Engineer: How does a nanobody grip a helical surface where acidic side chains lie beside exposed greasy ones? That is the problem at this site on the N-terminal HAT-repeat domain of a Syf1-like pre-mRNA-splicing factor from Protostomia.

The target is: MPRIWLDNCEFLMSQGLITRTRRTFDRALRALPITQHPRIWPLYIKFVRMYDLKETAVRVYRRYLKVRWHRIGSLDFRV

The starting nanobody, numbered sequentially along its chain, is: QVQLVESGGGSAQPGGSLRLSCAVSGSTIAIKYRGWFRQAPGKQRELVARIRVFIDTENYADSVKGRFTISRDNGWNTVYLQSNSLKPEDSAVYYCNVRKYGSSPYYYYDYWGQGTQVTVSS

A model of the two together, with the target as the first chain:
Amino acid sequence: MPRIWLDNCEFLMSQGLITRTRRTFDRALRALPITQHPRIWPLYIKFVRMYDLKETAVRVYRRYLKVRWHRIGSLDFRV
Amino acid sequence: QVQLVESGGGSAQPGGSLRLSCAVSGSTIAIKYRGWFRQAPGKQRELVARIRVFIDTENYADSVKGRFTISRDNGWNTVYLQSNSLKPEDSAVYYCNVRKYGSSPYYYYDYWGQGTQVTVSS
């Protein structure tokens, strides 16, 4: 199940469809049990870094680490 | 639309090394894989190594594992194949490859370089 979500996210990322990619990652996390979320987060974080999505980065890091925004202003979003 | 330029081929002695380079230009949108294939006379073209661009994972043919290393620069302008411990059976034309997505996650188009000869003396 996570593989199909990841395949679609990778495809959408490759097309430059930023909004649709973000929504698809969020739908994957809602559809999958939390025990499978570690399979989604690595690509989601890479997507956020690749496209320098600061607001999305805040939400992703909070959800991934279950902590408030820490160090997003100090994170290096290099191209 | 994608242009691929290989370099670094040539002759080597058994146990030697060669570093192949592939410069990529043109439209780089929708690329899934970048890598290297090879074809020896009378044989089918076979995968040597490739990188899955958005996941940044590497796959190697069993025949080259531990001897060949694929890598890239930070900007994905060039992909390299470091070919160590060369054997006569590694002699082949080496092709740089880009595999792009088509209209869905499961359809692809392949783009190929002109090839560069690697010859390992027996």

Analyst: All structures and outcomes here are model predictions, untested by experiment. Initially, the binder's CDR2 pairs Arg52 with target Asp7 and Glu10, rests Ile55 against Glu10, and spreads Phe54 over Glu10, Met13, Ser14 and Met50. In CDR3, Tyr101 covers target Glu10, Phe11 and Ser14, Pro105 meets Phe11, and Tyr106 hydrogen-bonds to Asp7. In CDR1, Ala30 forms a backbone hydrogen bond with target Ser14. This design is the reference until another beats it.

Engineer: Could Asp56Gln, in CDR2, give the binder a tighter hold?

Analyst: No, the predicted hold stays similar. Aspartate only grazes target Lys46, and glutamine grazes Lys46 and Met50. Binder Ile55 gains a backbone hydrogen bond to Lys46, while Phe54 loses contact with target Glu10. Position 56 seems peripheral, and the reference stays.

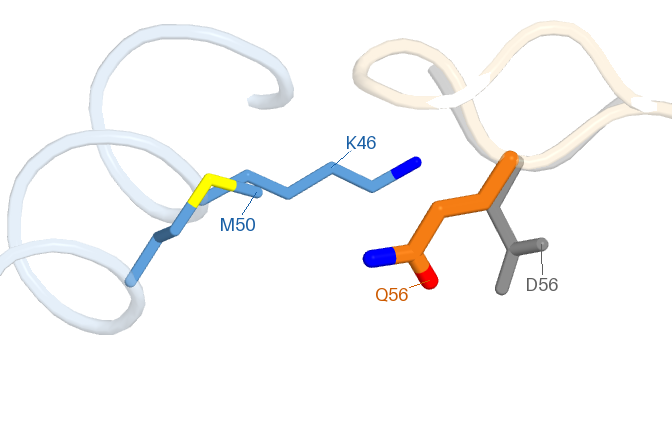
Asp56Gln beside target Lys46 and Met50, with the old side chain gray, the new one orange and target residues blue. The close-ups each come from a single predicted structure, whose polar contacts are dashed; the text counts only contacts that most of the models share.

Engineer: Is the Lys32Glu design, changed in CDR1, predicted to be the better binder?

Analyst: No, it is predicted far worse, with no reliable binding pose. Lys32 only brushes target Glu10, but reversing its charge would put two carboxylates close together, so repulsion may contribute.

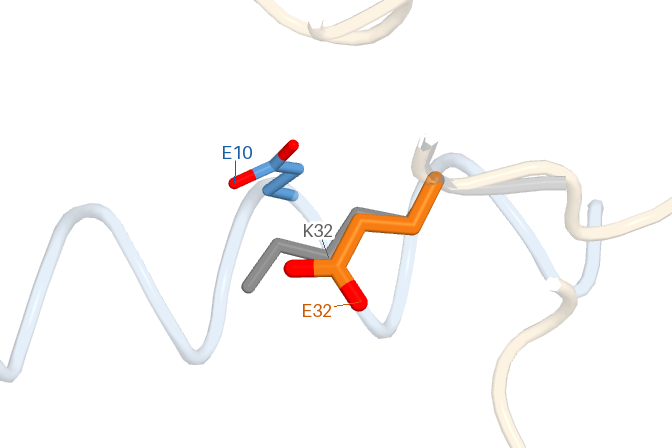
Lys32Glu laid onto the earlier design's pose, beside target Glu10.

Engineer: Consider Ser103Ile with Ser104Lys, in CDR3. Do they raise, lower or preserve binding?

Analyst: They lower predicted binding. Both serines skim target Phe11, and their larger replacements do little more, though Ile103 also brushes Gln15. Binder Gly102 gains a backbone hydrogen bond to Gln15, but Ala30 loses its bond to target Ser14 and Ile55 leaves Glu10. Neither substitution can be blamed individually.

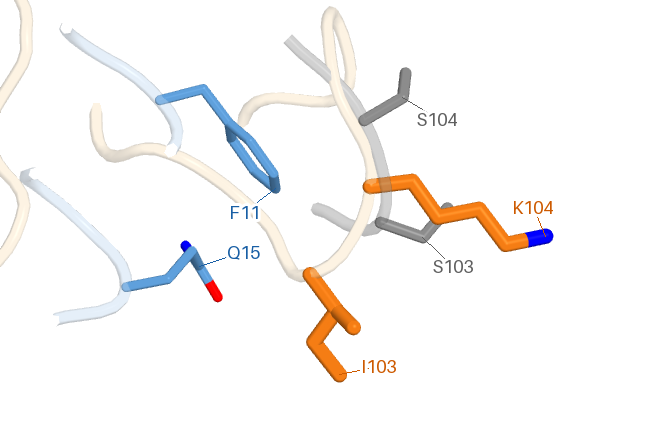
Ser103Ile and Ser104Lys with target Phe11 and Gln15.

Engineer: Is Tyr101Ile bad news for binding?

Analyst: Yes, very bad news in the prediction, which finds no dependable pose. Tyrosine hydrogen-bonds to target Glu10 and lays its ring across Glu10, Phe11 and Ser14. Isoleucine offers neither the hydroxyl nor the flat ring, and this design cannot tell us which matters more.

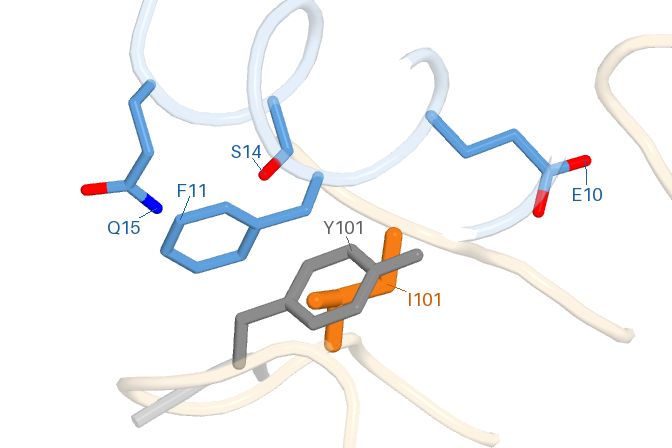
Tyr101Ile with target Glu10, Phe11, Ser14 and Gln15.

Engineer: Does the Pro105Gln design lose or gain affinity relative to the reference?

Analyst: It loses predicted affinity. Glutamine still lies against target Phe11, but hydrogen bonds disappear elsewhere: binder Ala30 to target Ser14, Tyr101 to Glu10, and Tyr106 to Asp7. Proline restricts the backbone, so it may hold CDR3 in a shape that positions its neighbors.

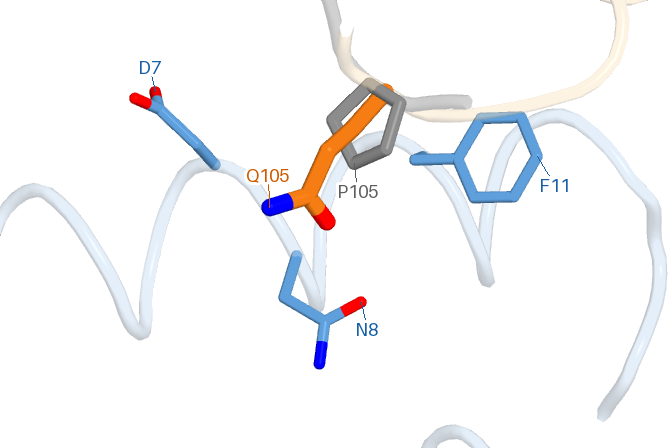
Pro105Gln with target Asp7, Asn8 and Phe11.

Engineer: True or false: Lys32Asp with Tyr101Phe strengthens binding.

Analyst: False; predicted binding gets far weaker, and no credible pose emerges. The pair removes binder Tyr101's hydroxyl, which bonds to target Glu10, and places an acid near that same glutamate. The Lys32Glu result makes Asp32 a suspect, but the two effects are not separated here.

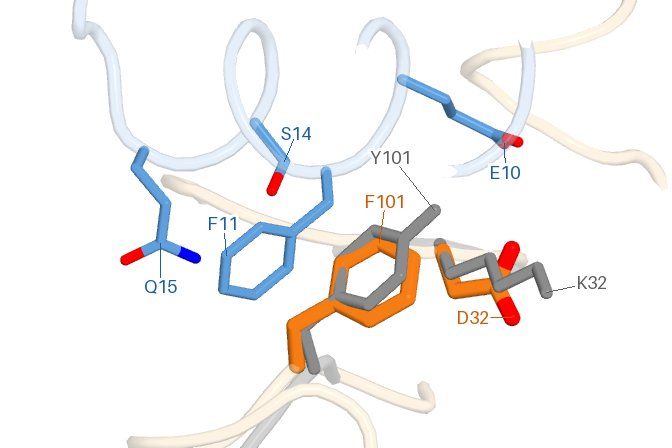
Tyr101Phe and Lys32Asp laid onto the earlier design's pose, with target Glu10, Phe11, Ser14 and Gln15.

Engineer: Could Ala30Thr tighten the hold?

Analyst: No, the modelled hold is far looser, without a trustworthy pose. Ala30 bonds to target Ser14 backbone to backbone, which requires a close approach. Threonine could make the same bond in principle, but its branched side chain may crowd that spot.

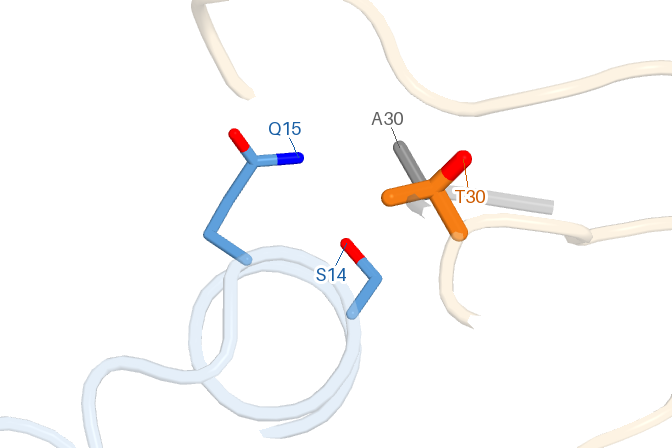
Ala30Thr with target Ser14 and Gln15.

Engineer: Is the design with Tyr101Phe and Ser104Gly the better binder?

Analyst: Yes, it is predicted better, and it becomes the reference, carrying both substitutions forward. Phenylalanine gives up the hydrogen bond to target Glu10 but still covers Glu10, Phe11 and Ser14, suggesting that the ring is what counts. Gly104 skims target Phe11 as serine does. Binder Lys32 now leans on Glu10, Val53 gains a backbone hydrogen bond to target Lys46, and Ala30 trades its bond with Ser14 for simple contact. The credit belongs to the pair.

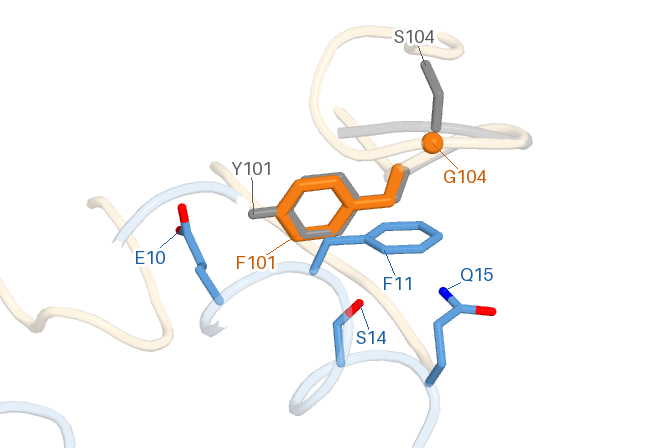
Tyr101Phe and Ser104Gly with target Glu10, Phe11, Ser14 and Gln15.

Engineer: Consider Ile55Tyr, in CDR2. Does it raise, lower or preserve binding?

Analyst: It raises predicted binding, and Tyr55 joins the reference. Isoleucine rests on target Glu10, whereas the longer tyrosine also reaches Leu43. Covering that greasy side chain plausibly outweighs the loss of backbone hydrogen bonds from binder Val53 and Phe54 to target Lys46. Binder Pro105 also gains contact with target Asp7, while Ala30 eases away from Ser14.

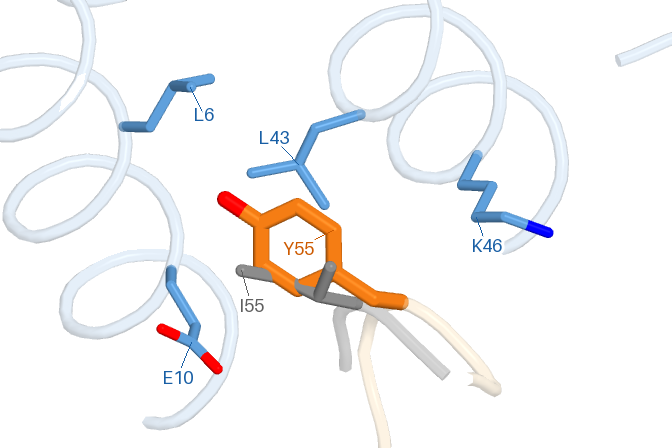
Ile55Tyr with target Leu6, Glu10, Leu43 and Lys46.

Engineer: Is Tyr55Asp with Phe101Tyr bad news for binding?

Analyst: Yes, predicted binding is far worse. Asp55 abandons target Glu10 and Leu43 for Lys46. Binder Phe54 shifts onto Leu43 and off Ser14 and Met50, and Arg52 loses its salt bridge to target Asp7. Tyr101 restores the hydrogen bond to Glu10 and keeps the ring contacts, so the short, acidic Asp55 is the likelier cause, though it is not isolated.

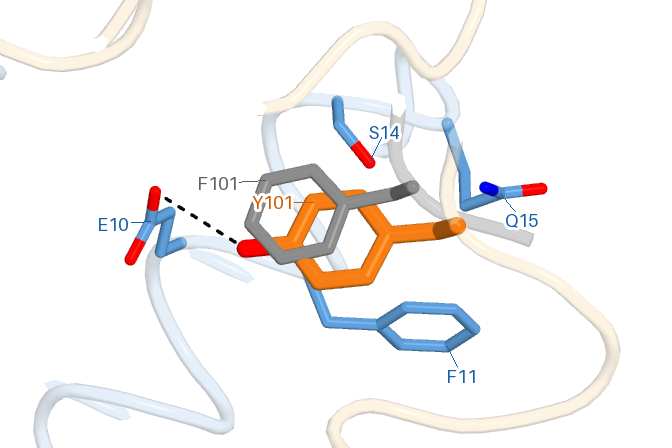
Phe101Tyr with target Glu10, Phe11, Ser14 and Gln15.

Engineer: Does the Phe54Lys design lose or gain affinity?

Analyst: It loses heavily in predicted affinity, with no convincing pose. Phe54 covers target Glu10, Met13, Ser14 and Met50. Lysine might seem a partner for the glutamate, but burying its charge beside methionines is probably costly.

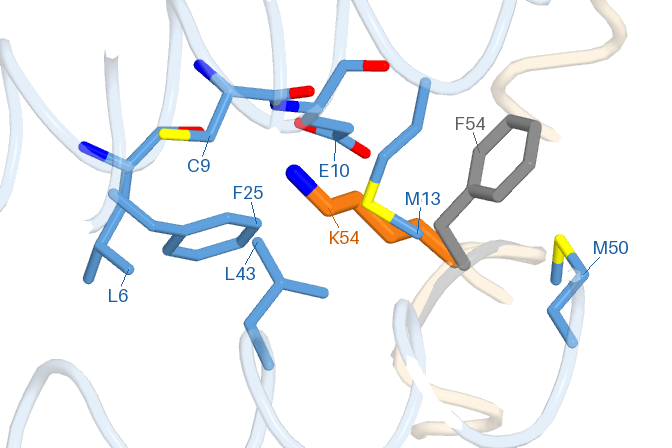
Phe54Lys laid onto the earlier design's pose, with target residues including Glu10, Met13, Leu43 and Met50.

Engineer: True or false: Phe101Val strengthens binding.

Analyst: False; computed binding gets far weaker, and the binder adopts a different pose. Phenylalanine spans target Glu10, Phe11 and Ser14, but valine ends up against Lys46 and Arg49. Taken with the isoleucine result, this suggests that position 101 needs an aromatic ring and that greasiness is insufficient.

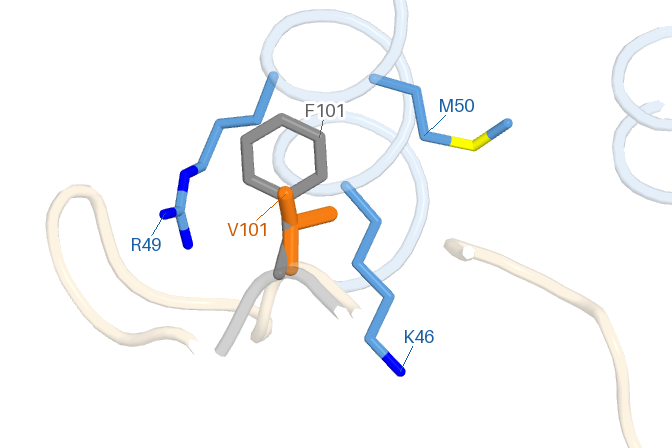
Phe101Val with the old binder laid onto the new pose, beside target Lys46, Arg49 and Met50.

Engineer: Could Ala30Tyr with Tyr55Ser give a tighter hold?

Analyst: No, the predicted hold is far looser. Tyr30 presses on target Ser14 and Gln15, which alanine only brushes, but Ser55 gives up Glu10 and Leu43 and merely grazes Lys46. Binder Lys32 slips off Glu10, and Arg52 comes near the like charge of target Arg3. New bonds to Lys46, a salt bridge from binder Asp56 and a backbone hydrogen bond from Phe54, do not compensate. Either substitution could be responsible.

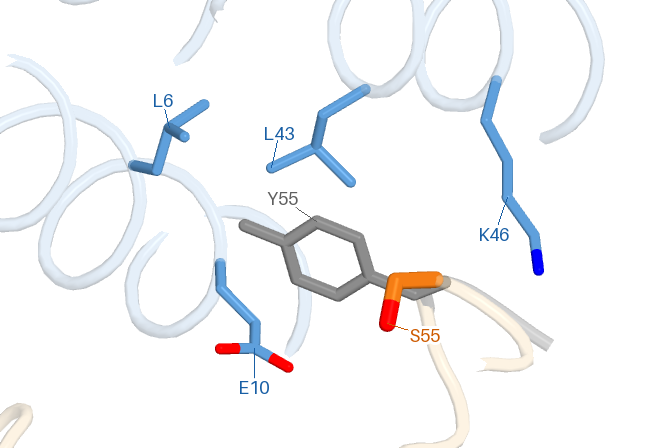
Tyr55Ser with target Leu6, Glu10, Leu43 and Lys46.

Engineer: Is the Phe54Val design the better binder?

Analyst: Yes, it is predicted better, and Val54 enters the reference. Valine keeps target Glu10, Met13 and Ser14 and lets go of Met50. No contact is added, so the contacts do not explain the gain. Perhaps a compact nonpolar side chain fits more easily beside binder Tyr55, without the charge that lysine brings.

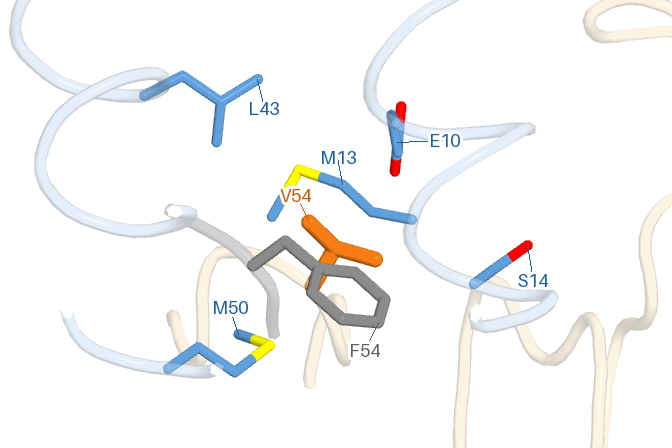
Phe54Val with target Glu10, Met13, Ser14, Leu43 and Met50.

Engineer: Consider Tyr55Arg. Does binding rise, fall or hold steady?

Analyst: It falls in the prediction. Arginine forms salt bridges with target Asp7 and Glu10, but tyrosine's packing against Glu10 and Leu43 is gone. Exposed charge pairs compete with water, and here they seem worth less than nonpolar coverage.

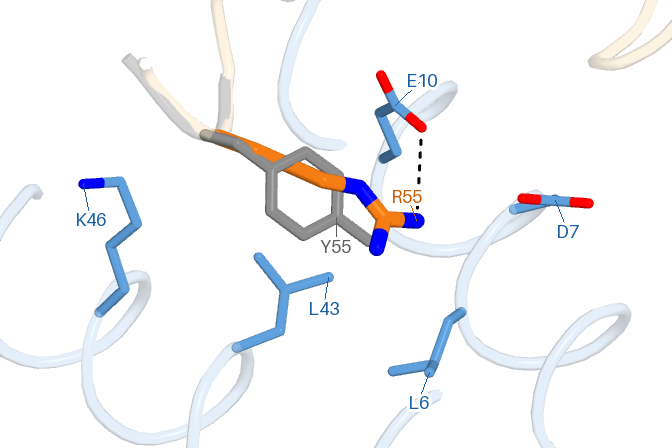
Tyr55Arg with target Leu6, Asp7, Glu10, Leu43 and Lys46.

Engineer: Is Tyr55Asn with Pro105Val bad news?

Analyst: Yes, the predicted loss is large, and no pose is reliable. The pair removes the ring lying on target Glu10 and Leu43, and the proline nestled against Asp7, Asn8 and Phe11. Other single substitutions of these residues also do harm, so both may contribute.

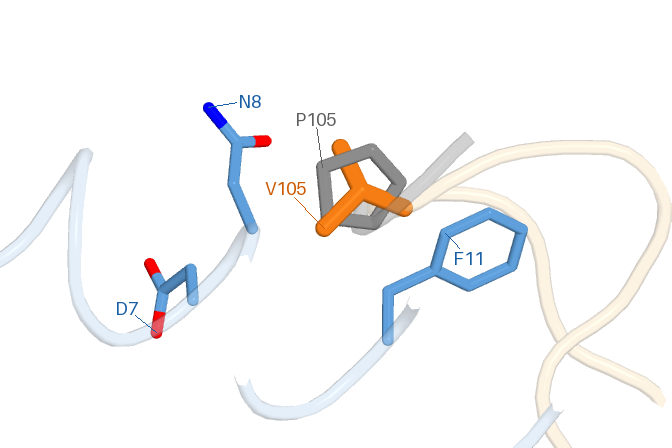
Pro105Val with target Asp7, Asn8 and Phe11.

Engineer: Does the design with Lys32Tyr and Tyr106Met lose or gain affinity?

Analyst: It loses a great deal of predicted affinity, and the pose is uncertain. Tyr106 lies against target Asp7 and hydrogen-bonds to it, and methionine cannot donate that bond. Tyr32 also removes a positive charge near target Glu10. How the blame divides is unknown.

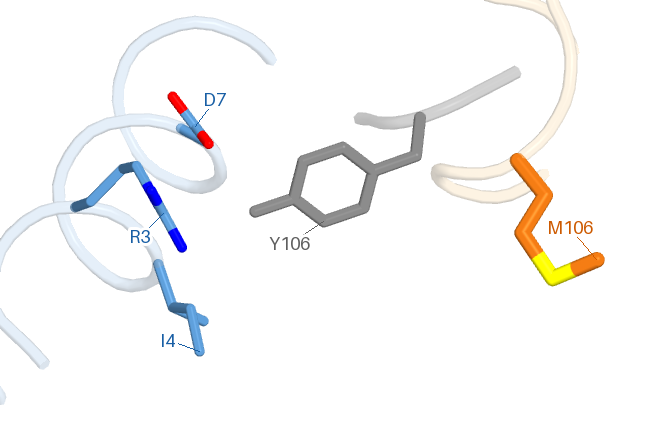
Tyr106Met laid onto the earlier design's pose, with target Arg3, Ile4 and Asp7.

Engineer: True or false: Phe101Tyr with Gly104Ser strengthens binding.

Analyst: False; predicted binding is essentially unchanged, so the reference stays. Tyr101 regains the hydrogen bond to target Glu10 with the same ring contacts, and Ser104 skims Phe11 as glycine does. This reverses an earlier favorable pair at no evident cost, so its benefit may depend on the surrounding CDR2 residues.

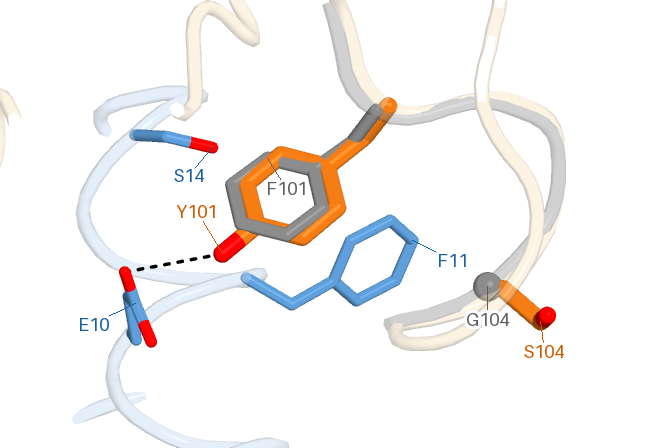
Phe101Tyr and Gly104Ser with target Glu10, Phe11 and Ser14.

Engineer: Could Ile29Met with Arg52Thr give a tighter hold?

Analyst: No, the predicted hold is looser. Position 29, in CDR1, goes from brushing target Ser14 to resting on Gln15. Thr52 makes no lasting contact, forfeiting arginine's salt bridge to target Glu10, and binder Val54 leaves Ser14. Binder Lys32 takes over the salt bridge, which may soften the loss. Neither substitution is isolated.

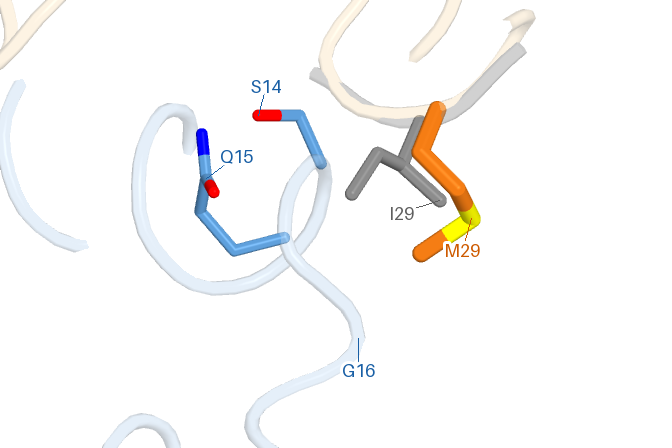
Ile29Met with target Ser14, Gln15 and Gly16.

Engineer: Which design is best overall?

Analyst: The one carrying Phe54Val, Ile55Tyr, Tyr101Phe and Ser104Gly. It is predicted to bind far better than the start, with a confidently modelled interface.

Its sequence is: QVQLVESGGGSAQPGGSLRLSCAVSGSTIAIKYRGWFRQAPGKQRELVARIRVVYDTENYADSVKGRFTISRDNGWNTVYLQSNSLKPEDSAVYYCNVRKFGSGPYYYYDYWGQGTQVTVSS

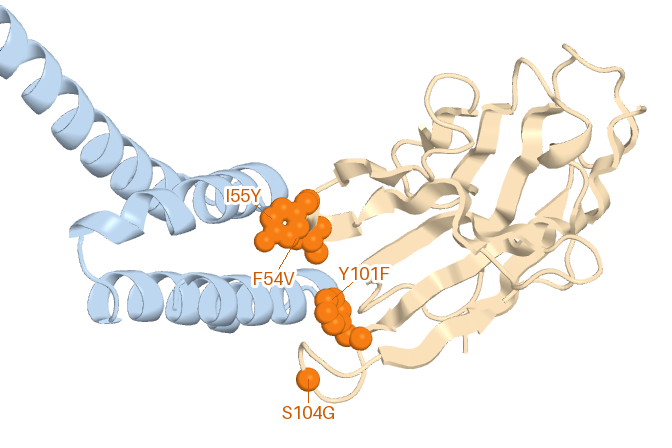
The final complex, with the target pale blue, the binder pale orange and the side chains that differ from the start as orange spheres.

Engineer: What does this target want from a binder?

Analyst: The predictions favor nonpolar coverage around target Glu10, with polar partners alongside. Binder position 101 wants an aromatic ring, phenylalanine or tyrosine, over Glu10, Phe11 and Ser14. Position 55 does best with tyrosine reaching target Leu43, and 54 with a compact nonpolar residue against Met13. The predictions also favor keeping Pro105 against target Phe11, a small Ala30 by Ser14, and Lys32 near Glu10. Arg52's salt bridge to Glu10 and Tyr106's hydrogen bond to Asp7 look worth keeping too, though both are changed only in pairs.

They disfavor acids at binder position 32, lysine at 54, branched aliphatic residues at 101, and trading Tyr55 for a short polar or charged side chain, even one that adds salt bridges.